# Substitutions in a nanobody designed against a DUF4019 protein

The starting design is a 122-residue nanobody (VHH) with no well-defined position on its target, a DUF4019 domain-containing protein from Gammaproteobacteria. All structures here are computed, and every gain, loss or lack of change is a calculated estimate, not a measurement.

Target sequence: MKKLILILSLCISSVAWANPMSGSSAAQEWLNIIDAGQYGESWQKAGSFFKSQLSQNKWESILKGIRIPLGKVTSRAELSAKKYSTLPGVPDGKYLVIQFKTEFQNKKSSTETLTLSKNSGQWLPVGYFIN

Starting nanobody: QVQLVESGGGVVQAGGSLRLSCAASGSSFILDIMAWYRQAPGNVRRLVAAISRDGDITNYEDSVRGRFTISRDNAENTVSLQMNSLKPEDTAIYYCNVVVSGYGGIFVGDSWGQGTQVTVSS

Predicted complex (target, then binder):
């Protein structure tokens, strides 16, 4: 009884206690995973379209290639968040493109762009890059 | 679709140098991170060097740091790997890889070259 409730609570509590996260909150939560160097977890928590295009090992290699040389995030501020129903080269749906002004230890002027999709019912990452 | 053509591989004596080049061609997607990987016999393919979209951030595996230099030319859509002070342990098939992105950094996929053999004799 308690073990069944715990397993159901783990799955149901995540749904029941989380009003759908805003796209901005979902973005910051996901970026915090990357900032902590938990690159495998960031893949696990990405949207299904993202996972269909990239293996976890490939994603971890990408992030090691760009995030390790940049060093730690020293500041991050949201610049914009724009909703789209169509984007070039991907299926129509519900998308949010968020830009951040981000400073890293080794690059003081950067822009992070993060795209989330709500096609699964919650905002999940499907694109990320740093300028 | 992005197509990649590698060149510059070959046989060289230890201490020698080679320059690998990879030319990307294809349609209107953004060529994001470019990288070189290598695969020695009996081993998995591993990252050697990566370079960011703007070319201002590079990363190298520890065994090649200081000997290899990755660079890119965005006007020609090429990535190069200058390999100096080559060692027999650098013997591998070298693969070019390009991450392809759409608007908003949405990952579209990546492309691989067919590989170029580098053989370093002692």
């Amino acid at each position: 009884m308690k073990k069944l409730i715990l397993i159901l609570s783990l799955c149901i509590s995540s749904v029941a206690w989380a009003n759908p996260m805003s796209g901005s909150s979902a973005a910051q939560e996901w970026l915090n995973i990357i900032d902590a160097g938990q690159y495998g977890e960031s893949w696990q928590k990405a949207g299904s379209f993202f996972k269909s295009q990239l293996s976890q090992n490939k994603w971890e290699s990408i992030l090691k290639g760009i995030r390790i040389p940049l060093g730690k995030v020293t500041s991050r501020a949201e610049l914009s968040a724009k909703k789209y129903s169509t984007l070039p080269g991907v299926p129509d749906g519900k998308y949010l493109v968020i830009q951040f002004k981000t400073e890293f230890q080794n690059k003081k002027s950067s822009t992070e762009t993060l795209t989330l999709s709500k096609n699964s019912g919650q905002w999940l990452p499907v694109g990320y890059f740093i300028n | 679709q992005v197509q990649l053509v590698e060149s510059g591989g070959g046989v060289v004596q230890a201490g020698g140098s080679l320059r690998l080049s990879c030319a990307a061609s294809g349609s209107s997607f953004i060529l994001d991170i470019m990288a070189w990987y290598r695969q020695a016999p009996g081993n998995v393919r591993r990252l050697v060097a990566a370079i960011s979209r703007d070319g201002d951030i590079t990363n190298y595996e520890d065994s090649v740091r200081g000997r290899f230099t990755i660079s890119r030319d965005n006007a020609e859509n090429t990535v190069s790997l200058q390999m100096n002070s080559l060692k027999p342990e650098d013997t591998a098939i070298y693969y070019c890889n390009v991450v392809v992105s759409g608007y908003g950094g949405i990952f579209v996929g990546d492309s691989w070259g067919q590989g170029t053999q580098v053989t370093v004799s002692s």

Residues are numbered sequentially along each chain, not by an antibody scheme. Each variant is built on the current lead, initially the starting design, and compared with it.

Variant 1. F107S, in the nanobody's CDR3, is predicted to be harmful. It trades a large aromatic ring for a small hydroxyl group, giving up nonpolar surface that a loop could bury. Neither version docks reliably, so no particular contact can be blamed, and F107 stays.

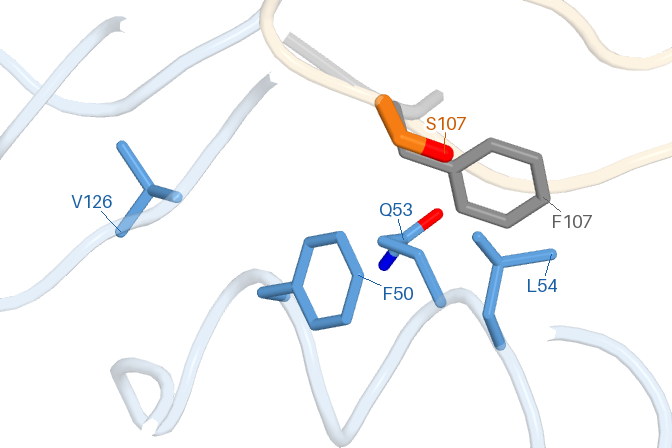
F107S is shown near target F50, Q53, L54 and V126, with the old side chain gray, the new one orange and target residues blue. In every panel, a dashed line is a polar contact in that particular model; some don't hold up in repeat predictions, and the text doesn't count them.

Variant 2. With G109Y and D110I together in CDR3, predicted affinity falls. A flexible glycine and a negative charge give way to bulky, largely nonpolar side chains. The pose remains uncertain and the two effects cannot be separated. Both are dropped.

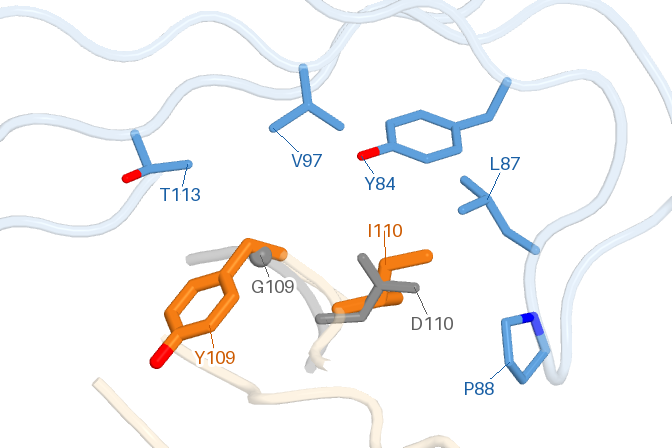
G109Y and D110I appear with target Y84, L87, P88, V97 and T113, the old binder laid onto the new pose.

Variant 3. G105R, also in CDR3, reduces predicted binding. Arginine adds a long, charged side chain and restricts a backbone that glycine leaves free to bend. Either could matter, but there is no dependable pose to check. The glycine is kept.

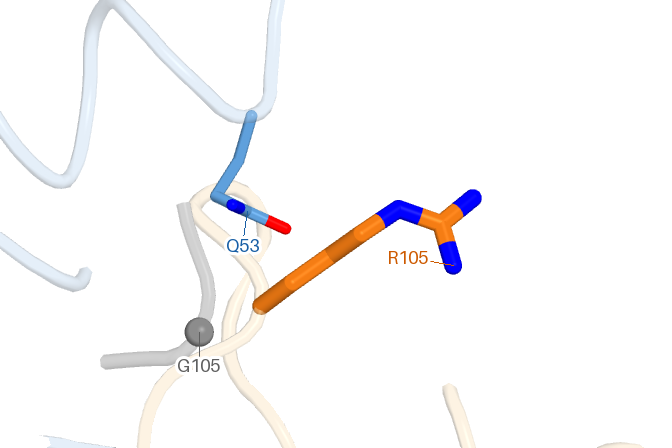
G105R is drawn with target Q53, the old binder laid onto the new pose.

Variant 4. D56G and I57P alter neighboring CDR2 residues, and computed binding goes down. The first removes a carboxylate, while the second replaces a branched hydrophobic side chain with a ring that constrains the backbone. The placement stays unresolved, as does each substitution's share of the loss. Neither is adopted.

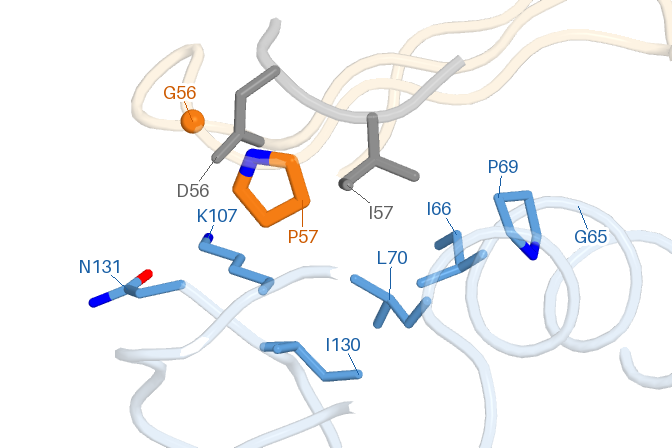
D56G and I57P are shown with target G65, I66, P69, L70, K107, I130 and N131.

Variant 5. When D110L is made in CDR3, predicted affinity decreases. Both hydrophobic replacements tried here, this one alone and isoleucine in a pair, fare worse than the lead. That hints at a use for the aspartate's charge, although no partner can yet be identified. D110 stays.

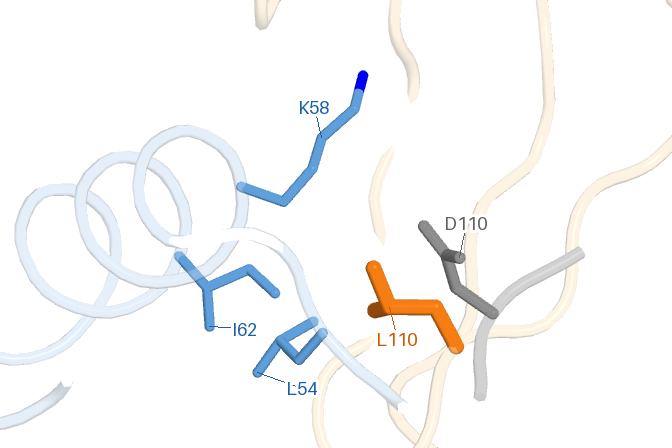
D110L is seen beside target L54, K58 and I62.

Variant 6. The CDR3 substitution I106F is predicted to be harmful. The position stays hydrophobic but exchanges a branched chain for a larger, flat ring. Shape may therefore matter here, though the models are too uncertain to show it. Isoleucine is retained.

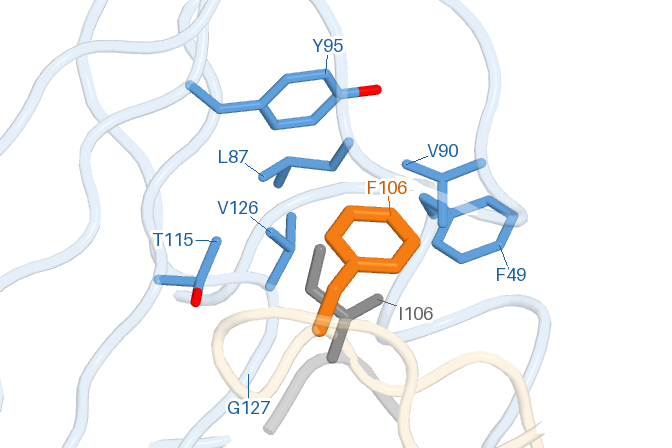
I106F is shown among target F49, L87, V90, Y95, T115, V126 and G127.

Variant 7. Y103P puts proline into CDR3, and predicted binding is reduced. The loop loses an aromatic ring and a backbone hydrogen-bond donor, and becomes locally stiffer. Without a settled pose these costs cannot be told apart. The lead keeps Y103.

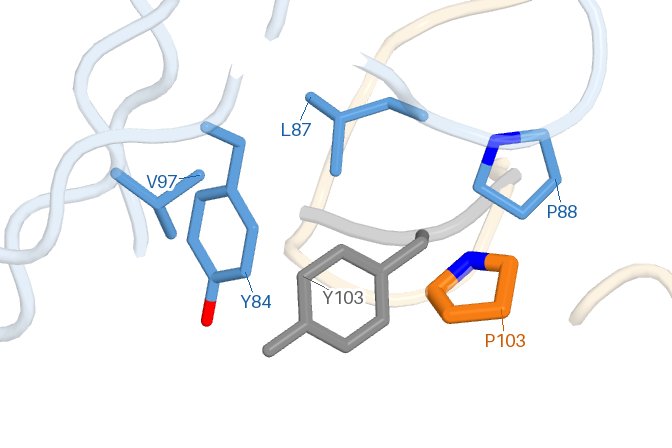
Y103P appears with target Y84, L87, P88 and V97.

Variant 8. With D56N in CDR2, predicted affinity falls. Asparagine is about the size of aspartate but neutral, so this is a fairly clean test of charge. Like the earlier pair containing D56G, it suggests the carboxylate is useful, although docking remains ambiguous. It is not carried forward.

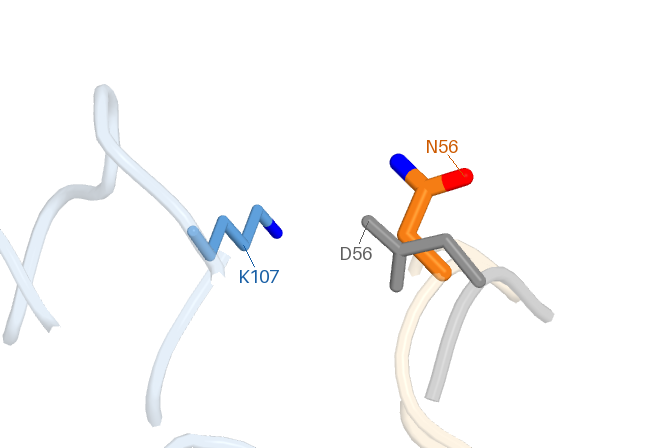
D56N is drawn with target K107.

Variant 9. I57Y in CDR2 and G104Y in CDR3 leave predicted binding essentially unchanged. The added aromatic rings do not give the nanobody a definite position. Both could be harmless, or a gain at one site could offset a loss at the other. The current lead stands.

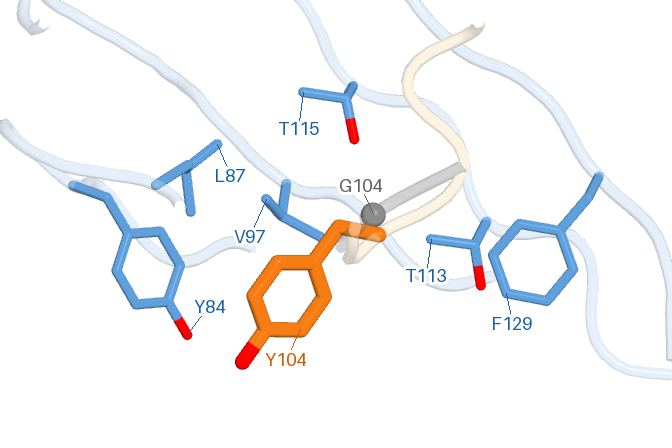
G104Y is shown with target Y84, L87, V97, T113, T115 and F129.

Variant 10. Computed binding goes down when D54A in CDR2 is combined with I106Q in CDR3. One removes a charge and the other makes a hydrophobic position polar. There are no trustworthy contacts to apportion the loss, and both are discarded.

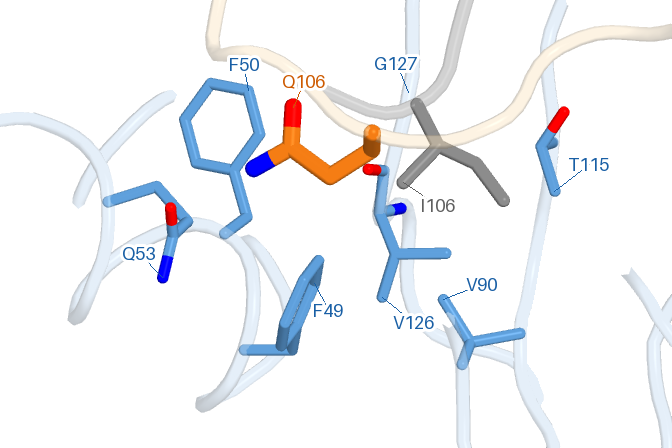
I106Q is seen with target F49, F50, Q53, V90, T115, V126 and G127.

Variant 11. D54R in CDR2 and G109K in CDR3 are together predicted to be harmful. They shift the loops toward positive charge, and the pose is still undetermined. Since both positions have been changed only in pairs, neither has a clear individual effect. The original residues stay.

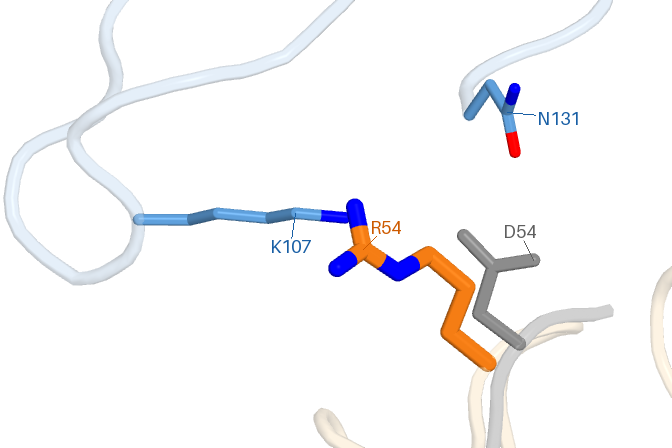
D54R is drawn near target K107 and N131.

Variant 12. For D32I, in CDR1, predicted affinity decreases. A small acidic side chain becomes a hydrophobic one, but no stable arrangement on the target emerges to explain the result. The starting design remains the current lead.

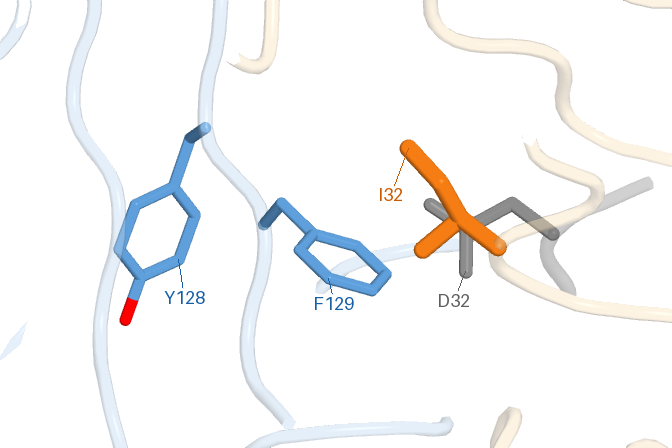
D32I appears beside target Y128 and F129.

Variant 13. For L31R, also in CDR1, predicted affinity increases. The nanobody now adopts a defined pose, yet R31 makes no consistent contact with the target, so direct interactions do not explain the gain. Replacing a hydrophobic leucine with a charged, water-friendly side chain may act indirectly, perhaps on how the loop sits. L31R enters the current lead.

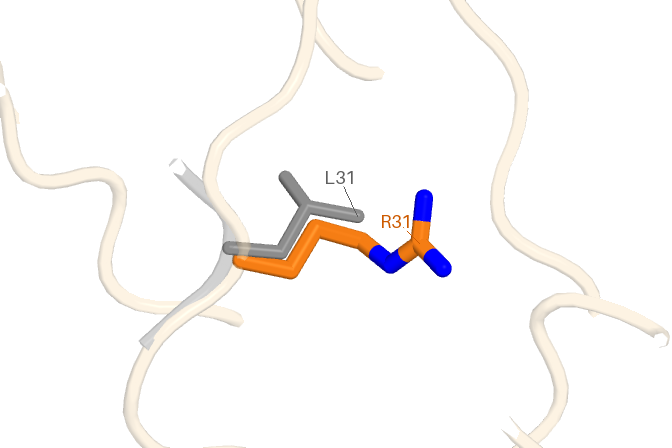
L31R is shown alone, with no target residue close enough to be drawn.

Variant 14. G105L in CDR3 makes predicted affinity fall sharply. In the current lead, G105 forms a backbone-to-backbone hydrogen bond with target Y128, whereas with leucine the defined pose is lost. Such pairing brings two main chains close together and may leave little room for a side chain, or need a conformation that suits glycine. Either reading fits the earlier loss with arginine. G105 stays.

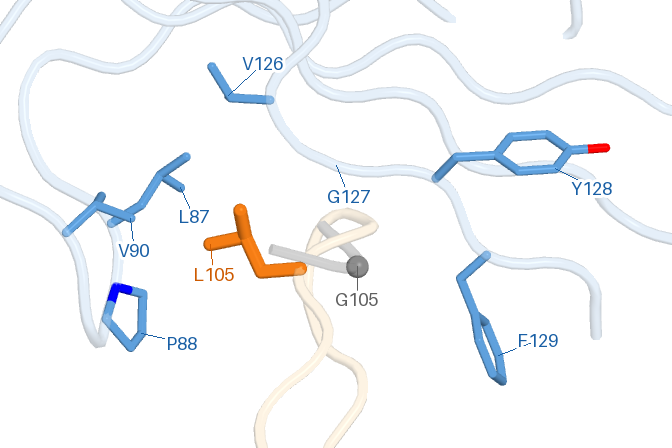
G105L is shown with target L87, P88, V90, V126, G127, Y128 and F129.

Variant 15. S101F in CDR3 makes predicted affinity rise sharply. The serine has no lasting target contact, while the phenylalanine lies against target I62 and F129. Its ring probably covers a hydrophobic patch that serine is too short and polar to use.

The surroundings adjust as well. Nanobody R31 now meets target F129, and nanobody F107 meets target Q53. Nanobody I33 and R53 leave target I62 and F129 respectively, and nanobody Y37 loses its hydrogen bond to target K58. The ring seems to take over surface that other residues had shared, at a net predicted profit. S101F joins L31R in the current lead.

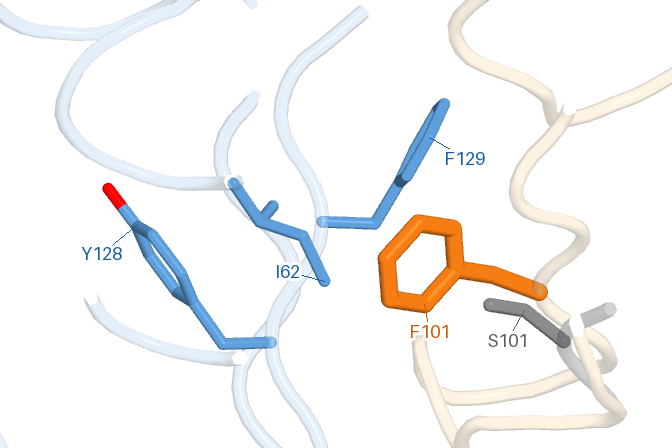
S101F is drawn with target I62, Y128 and F129.

Variant 16. With N59H in CDR2 and Y103F in CDR3, predicted binding is improved. Histidine keeps the asparagine's hydrogen bond to the backbone of target K64 and its contact with G65 and P69, and the ring also rests against K64 and I68 on that helical stretch. Phenylalanine gives up the tyrosine's hydrogen bond to target Y84 but stays against Y84 and L87, suggesting that the ring matters more than the hydroxyl.

Elsewhere, nanobody Y37 gains contact with target S61, nanobody N97 hydrogen-bonds to target K58, and nanobody I106 reaches target T115. Neither substitution is tested alone, so the credit belongs to the pair, and both are carried forward.

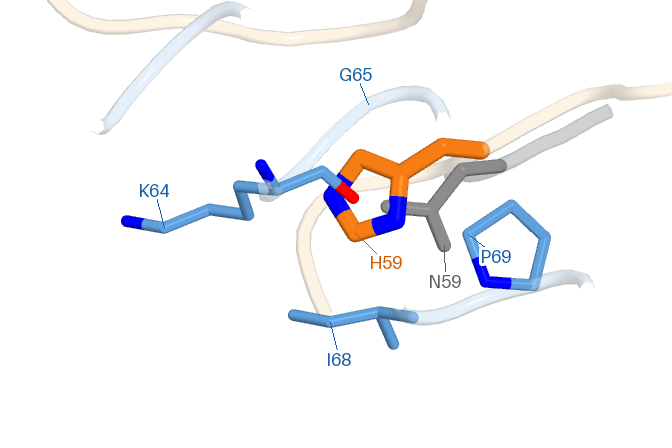
N59H is shown with target K64, G65, I68 and P69.

Variant 17. A50Y in CDR2 is predicted to be harmful. Alanine only grazes target G65, while tyrosine presses against it and hydrogen-bonds to the backbone of target I62. However, nanobody H59 loses both its hydrogen bond and its packing with target K64, and nanobody Y37 parts from target S61. The large ring may hold the helix away from these residues, so that new contacts cost better ones. A50 is kept.

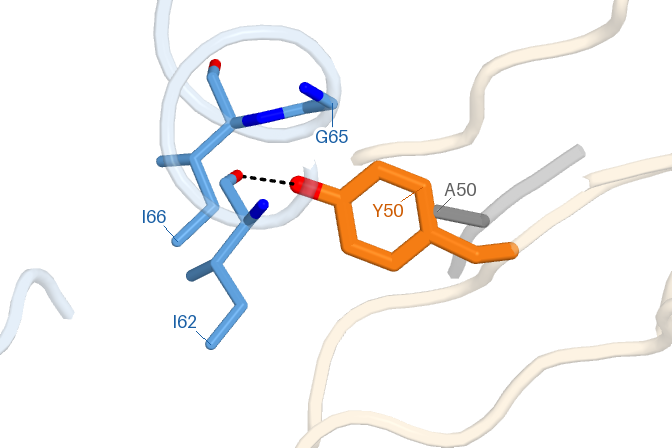
A50Y appears with target I62, G65 and I66.

The best design overall is variant 16, carrying L31R, N59H, S101F and Y103F. Its modelled interface is well defined, and its predicted binding is far better than that of the starting design.

Final nanobody: QVQLVESGGGVVQAGGSLRLSCAASGSSFIRDIMAWYRQAPGNVRRLVAAISRDGDITHYEDSVRGRFTISRDNAENTVSLQMNSLKPEDTAIYYCNVVVFGFGGIFVGDSWGQGTQVTVSS

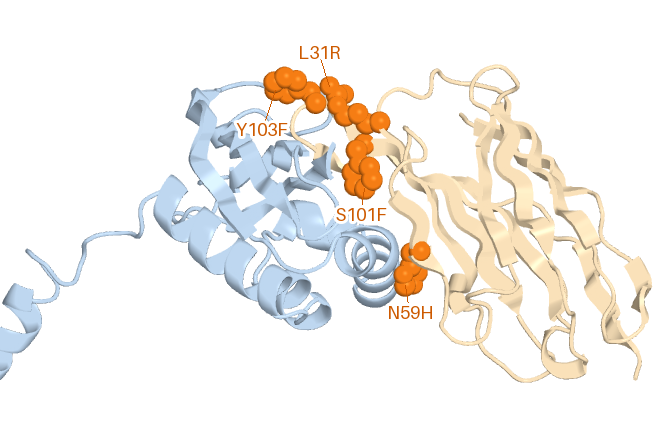
The whole final complex is shown with the target pale blue, the binder pale orange and the side chains that differ from the start as orange spheres.

For this target, the predictions favor hydrophobic coverage supplied largely by CDR3. The clearest gain comes from an aromatic ring at nanobody position 101, against target I62 and F129, with nanobody V99 and R31 alongside. They also favor a ring at 103 against target Y84 and L87, isoleucine at 106 against target V90, T115 and V126, and phenylalanine at 107 against target Q53 and L54. Within this loop, nanobody G104 and G105 make backbone hydrogen bonds to target T115 and Y128 respectively, and 105 is best left as glycine.

Along the target's helical face, the favored design places I33 against target I66, I57 against target I66, P69 and L70, and H59 where it can both pack and hydrogen-bond at target K64. Framework residue Y37 meets target S61. Acidic side chains suit the target's lysines: nanobody D56 forms a salt bridge with K107, and D110 forms one with K58, which also hydrogen-bonds to nanobody N97. These pairings may explain why removing either charge lowers predicted binding, although those variants precede a defined pose.

The predictions argue against neutralizing these aspartates, placing bulk at 105 or 50, putting proline at 103, enlarging I106 to phenylalanine or shrinking F107 to serine. They favor large side chains where hydrophobic target surface is within reach, provided the contacts that hold the rest of the interface survive.